# A minibinder for an alpha-glucosidase C-terminal domain-containing protein

The target is the alpha-glucosidase C-terminal domain-containing protein from Jeotgalibaca porci.

Target sequence: NVEKEIADGKIFPYYQKLIQLRKEMPLISDGSYKGILLDDKEVYAYVREKDGQRLLVLNHFYGTDYTLTLPEEYVDEAAEVVIGNYETACLQKEMTLRPYETVAFLLK

Starting binder sequence: AYRGARGDDDDEKLYRFIMGLATFLGLMPYPYEEQLDKLERMMRSVPKEDKRRVREILVEFIRLVKKEYGDEAIEKFVKILRKIARDVFDDEA

All structures and binding outcomes here come from prediction rather than measurement.

## The binder's first helix and its neighbours

The first variant combines K13D and Y32E, and it performs about as well in silico as the starting design. Binder Lys13 hydrogen-bonds to the backbone of target Gly63 and rests against target Pro99 and Tyr100, whereas the shorter Asp13 keeps only Tyr100. Binder position 32 has no lasting contact in either form. The lysine's extra contacts seem dispensable, at least in this pairing. The starting design remains the template, the best design so far, on which each new variant is built.

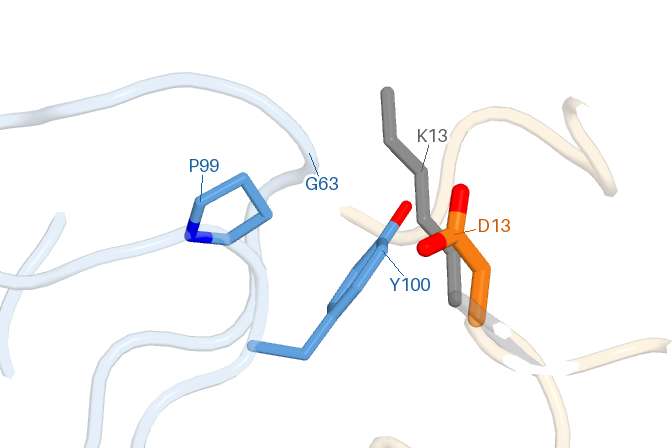
K13D beside target Gly63, Pro99 and Tyr100, with the old side chain in gray, the new one in orange and target residues in blue. In every panel, a dashed line is a polar contact in that particular model; the discussion ignores those that don't recur across predictions.

M19S with I57V also leaves predicted binding essentially unchanged. Binder Met19 lies against target Tyr14 and Asn85; serine retains Tyr14 and uses its hydroxyl to hydrogen-bond to Asn85. In helix 3, binder position 57 exchanges target Ile6 for Glu3. These trades may roughly cancel, and neither mutation is kept.

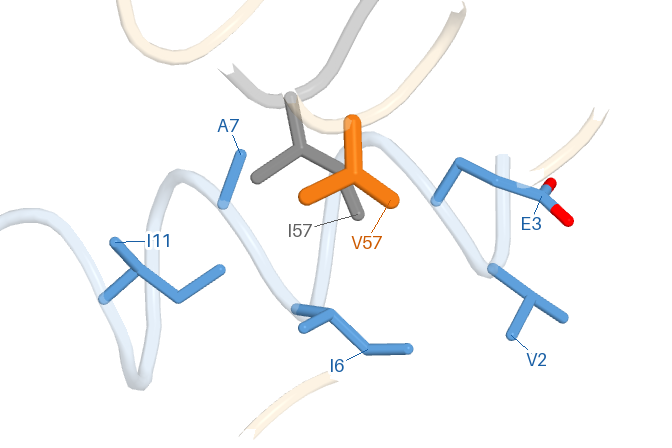
I57V with target Val2, Glu3, Ile6, Ala7 and Ile11.

Pairing F17I with Y30W gives a variant that outperforms the template in silico by a wide margin. Both positions keep their partners: binder Ile17 sits against target Phe61 and Tyr100, and binder Trp30 against target Arg22. The gains appear elsewhere, as binder Ile18, Met42 and Pro47 reach target Tyr15, Tyr44 and Tyr100, respectively. A more compact residue at 17 may let the binder settle closer, and a larger ring may cover the arginine better, but the two effects cannot be separated. This variant becomes the template.

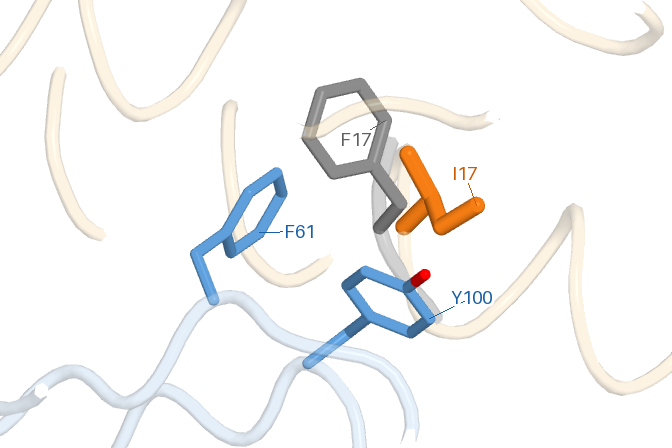
F17I next to target Phe61 and Tyr100.

## Helix 3 and the region around the binder's proline loop

I62L is predicted to strengthen binding. Neither isoleucine nor leucine at binder position 62 makes a steady contact with the target, and binder Leu64 actually loses target Phe12, so the contacts do not explain the gain. Leucine generally suits a helix better than beta-branched isoleucine, which could help the binder's own fold. The mutation is carried forward.

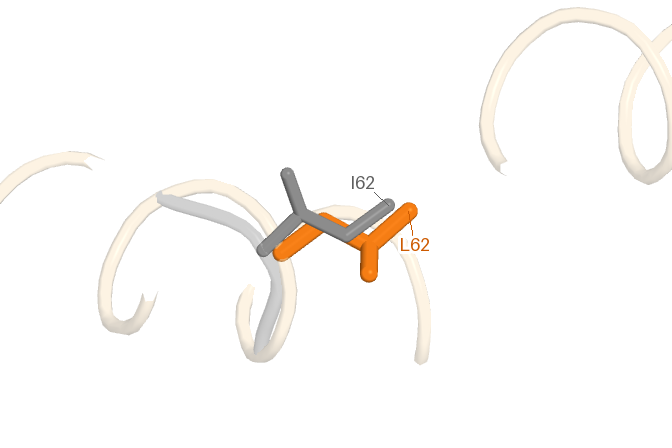
I62L, with no target residue near enough to be drawn.

With P29Y, predicted binding weakens sharply. Binder Pro29, in the loop after helix 1, fits against target Tyr33 and Arg48; tyrosine keeps only Tyr33. Proline's ring also restricts the backbone, so the substitution may cost both a snug fit and a loop held in shape. The template keeps its proline.

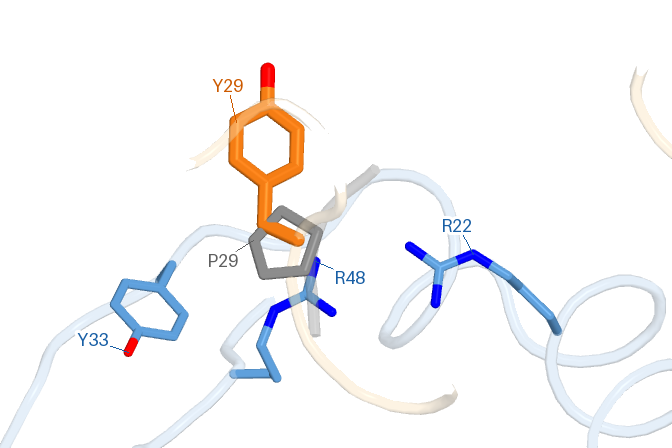
P29Y among target Arg22, Tyr33 and Arg48.

The E60M variant underperforms in silico and is set aside. Binder Glu60 only grazes target Tyr15, while methionine reaches target Ala7. That added hydrophobic contact brings no net benefit, perhaps because a largely exposed position is better served by a charged side chain.

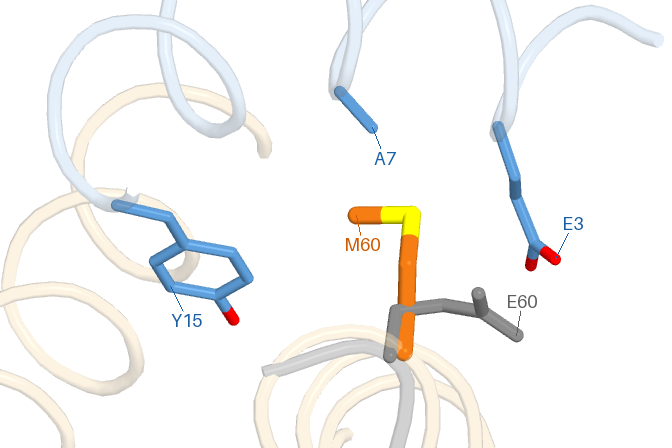
E60M near target Glu3, Ala7 and Tyr15.

P29L is predicted to weaken binding severely. Binder Leu29 gives up target Tyr33 and Arg48 and merely brushes target Arg22. The disturbance spreads: the backbones of binder Gly26 and Met28 lose their hydrogen bonds to Arg22, and binder Trp30 no longer lies against it. Since both an aromatic and an aliphatic replacement fare badly, proline's shape and rigidity probably matter more than hydrophobicity alone.

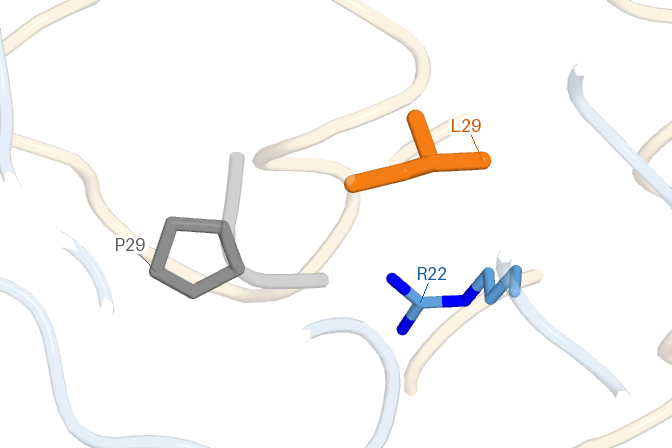
P29L and target Arg22, with the old binder superimposed on the new pose.

L25I makes no appreciable difference in silico. Either side chain at binder position 25 is at the very edge of contact with target Arg22, which may be why the swap is tolerated. A new hydrogen bond from binder Arg41 to target Tyr44 brings no clear advantage, and the template stays as it is.

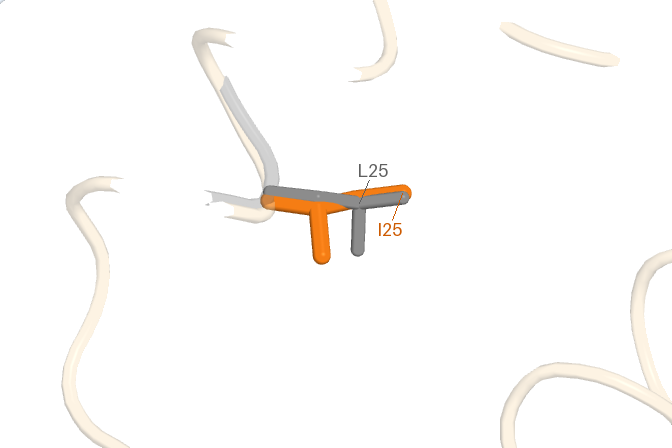
L25I, shown without target residues because none lies close enough.

## Contacts with the target's helices and Asn85 loop

The double mutation F61A and V65A underperforms heavily in silico. Binder Phe61 spans target Tyr15 and Leu18, but alanine reaches only Tyr15. Binder position 65 hardly meets target Ile19 before or after. Target Tyr15 also loses its contact with binder Leu64 and its hydrogen bond to the backbone of binder Ile57. Removing the ring looks the likelier cause, although this variant cannot separate the two mutations.

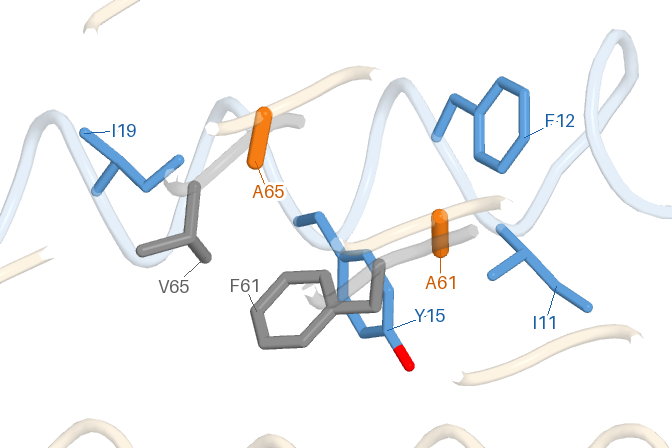
F61A and V65A with target Ile11, Phe12, Tyr15 and Ile19, the old binder overlaid on the new pose.

Together, R16D and L64A are predicted to weaken binding greatly. Binder Arg16 hydrogen-bonds to the backbone of target Asn85, lies along Tyr86 and forms a salt bridge with Glu87. Aspartate keeps the hydrogen bond from its own backbone to Asn85, adds one to Tyr86 and touches target Tyr100, but its negative charge cannot pair with Glu87. Meanwhile, binder Ala64 loses the leucine's contacts with target Tyr15 and Ile19. Either loss could contribute, and both mutations are dropped.

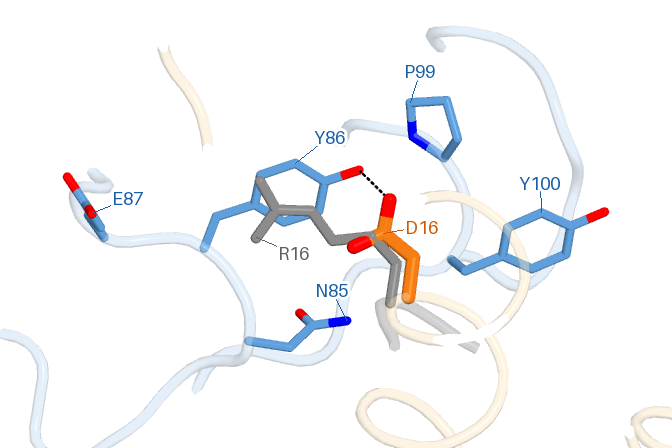
R16D beside target Asn85, Tyr86, Glu87, Pro99 and Tyr100.

A variant carrying S45P and F61A likewise underperforms by a large margin in silico. Binder Ser45, in helix 2, hydrogen-bonds to the backbone of target Phe61 and touches target Tyr62. Proline retains the touch but has no hydroxyl for the bond, and it may strain the helix. Binder Ala61 contacts target Ile11 and Tyr15 but not Leu18. With the ring gone again, the proline's share of the damage is unclear.

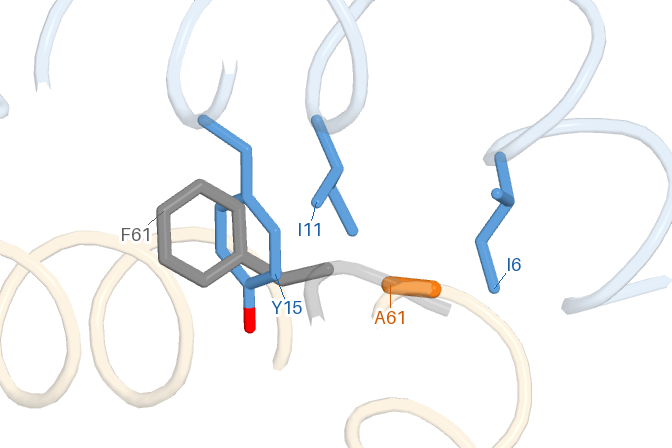
F61A with target Ile6, Ile11 and Tyr15, the old binder placed on the new pose.

F61Y, in contrast, is predicted to leave binding about where it is. Binder Tyr61 covers target Tyr15 and Leu18 just as phenylalanine does. The site appears to want an aromatic ring and to be indifferent to the added hydroxyl. The template retains phenylalanine.

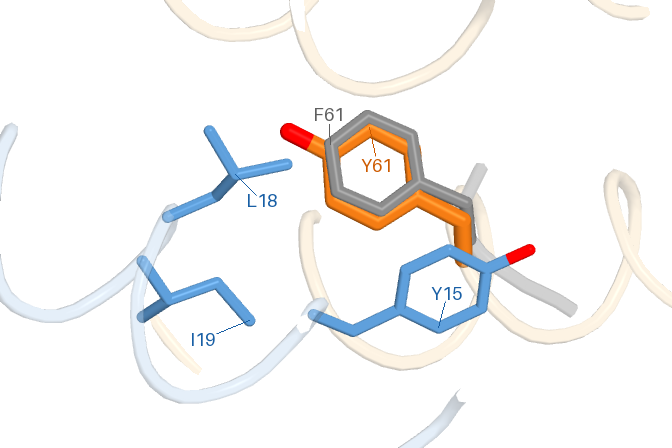
F61Y against target Tyr15, Leu18 and Ile19.

## Helix 1 against the target's strands and Phe61 loop

L21I combined with F24W underperforms the template in silico. Binder position 21 still meets target Phe61. Binder Trp24 preserves the phenylalanine's contacts with target Tyr44, Tyr46 and Asn59, along with the backbone hydrogen bond to Tyr46, and adds target Ala45. The contacts therefore offer no clear explanation. The larger ring may crowd the site, or the branched isoleucine may sit less well in the helix.

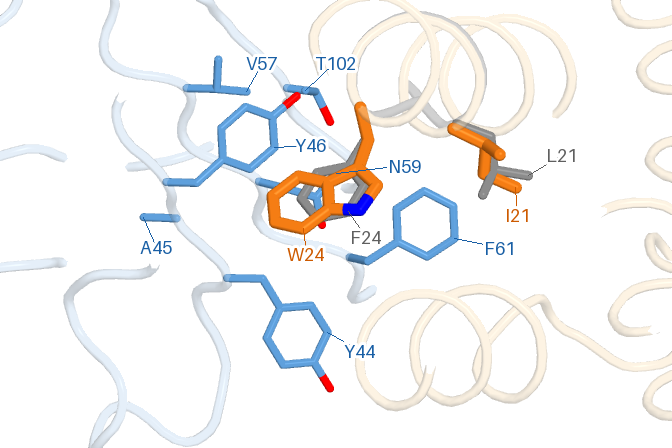
L21I and F24W with target Tyr44, Ala45, Tyr46, Val57, Asn59, Phe61 and Thr102.

Predicted binding also weakens with I17V. Binder Val17 touches the same target residues as isoleucine, Phe61 and Tyr100, while binder Ser45 loses target Tyr62. Valine is one carbon smaller and plausibly fills the space beside the two rings less well. Isoleucine stays.

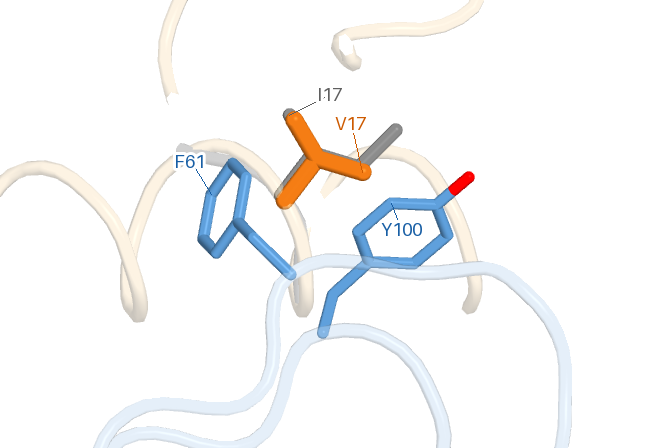
I17V alongside target Phe61 and Tyr100.

L21F is predicted to weaken binding as well. Binder Leu21 rests on target Phe61, whereas the bulkier phenylalanine finds no steady partner. Binder Ile17 also loses target Phe61, and binder Pro47 loses target Tyr100. A rigid ring seems to fit poorly here and to unsettle its neighbours, so leucine is retained.

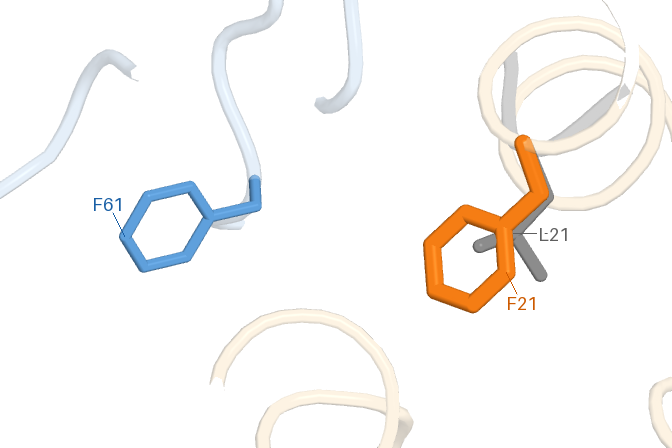
L21F near target Phe61.

## The target's helical face and the binder's central loop

On its own, F61A underperforms drastically in silico. Binder Ala61 touches target Ile11 in place of Tyr15 and Leu18, and binder Ile57 and Leu64 lose their interactions with target Tyr15. Binder Leu62 picks up Tyr15, and binder Leu64 and Val65 meet target Phe12, suggesting that helix 3 shifts without making up for the ring. This mutation alone is enough for a large loss, so the poor results of the earlier pairs containing it say little about V65A or S45P.

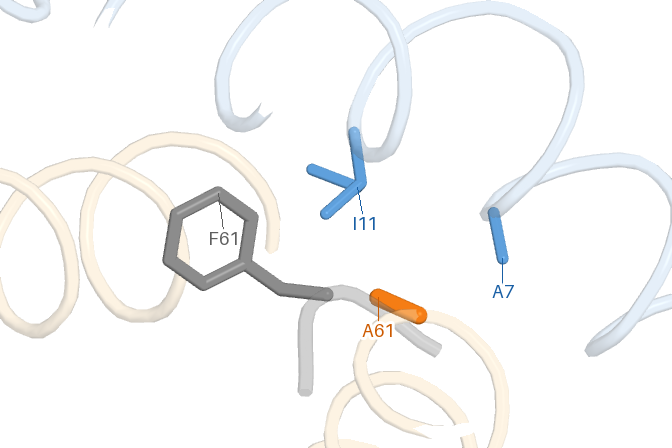
F61A with target Ala7 and Ile11, the old binder aligned to the new pose.

The W30E mutation is predicted to weaken binding and is not kept. Binder Trp30 lies against target Arg22, but glutamate scarcely reaches it and forms no salt bridge despite its opposite charge. Binder Ile18 and Ala22 also lose target Tyr15, and the backbone hydrogen bond from binder Gly20 to target Thr102 disappears. This arginine appears better served by a broad aromatic face than by a nearby acid.

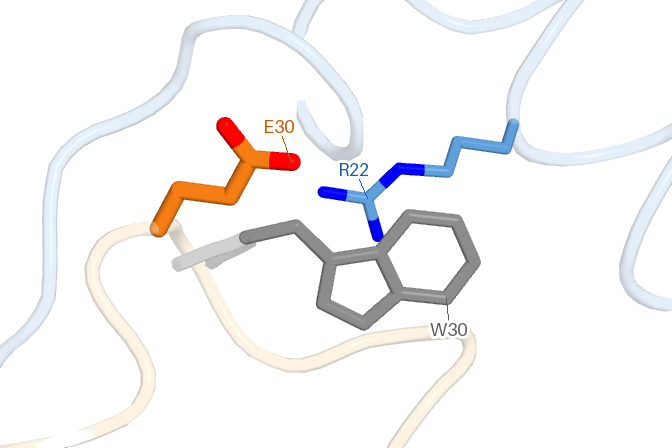
W30E next to target Arg22.

With M19K and Q35E, the variant outperforms the template in silico. Binder Lys19 keeps methionine's contacts with target Ile11, Tyr14 and Asn85 but leaves target Lys10; its long hydrocarbon stem can presumably do similar packing. Binder Glu35 stays against target Tyr33 without glutamine's hydrogen bond, and binder Arg41 gains a hydrogen bond to target Tyr44. That bond also appears with L25I, to no clear benefit, so the contacts do not settle the cause, and neither mutation can be credited alone. Both are kept.

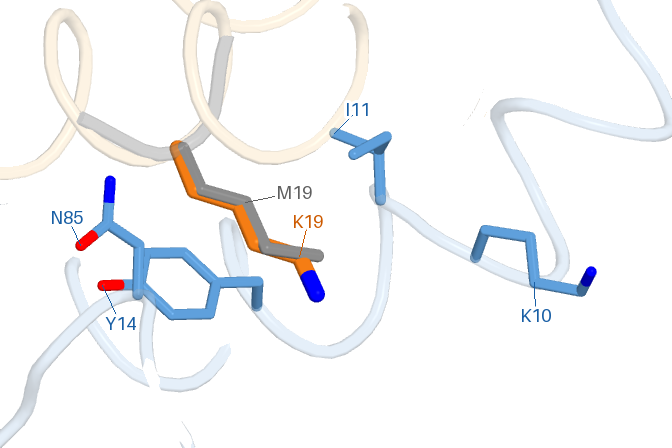
M19K among target Lys10, Ile11, Tyr14 and Asn85.

## What the target wants from a binder

This last variant is the best design overall. It carries F17I, M19K, Y30W, Q35E and I62L, far outperforms the starting design in silico, and has a confidently predicted interface.

Final binder sequence: AYRGARGDDDDEKLYRIIKGLATFLGLMPWPYEEELDKLERMMRSVPKEDKRRVREILVEFLRLVKKEYGDEAIEKFVKILRKIARDVFDDEA

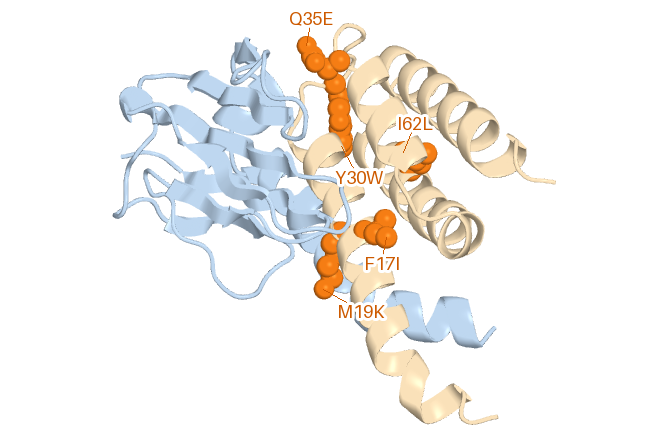
The final complex, with the target in pale blue, the binder in pale orange and side chains that differ from the start as orange spheres.

The predictions most clearly favor an aromatic ring at binder position 61, either phenylalanine or tyrosine, over target Tyr15 and Leu18, and proline at binder position 29 against target Tyr33 and Arg48. Beside that proline, they prefer tryptophan to glutamate at position 30, facing target Arg22. Around target Phe61 and Tyr100, they favor medium-sized aliphatic side chains, namely binder Ile17 and Leu21. Just outside the interface, they prefer leucine to isoleucine at binder position 62.

Other preferences rest on paired mutations and are less certain: binder Arg16 by target Glu87, binder Leu64 on target Tyr15, binder Phe24 against target Tyr44 and Tyr46, and the binder's Lys19 and Glu35 together. Binder Leu27 sits among target Leu18, Ile28, Tyr46, Leu55 and Val57 and looks central, although no variant tests it.

At the binder's key positions, the predictions argue against stripping the ring from 61, replacing Pro29, shrinking Ile17 to valine or enlarging Leu21 to phenylalanine. They also disfavor methionine at the peripheral position 60, where an extra hydrophobic contact comes with weaker predicted binding.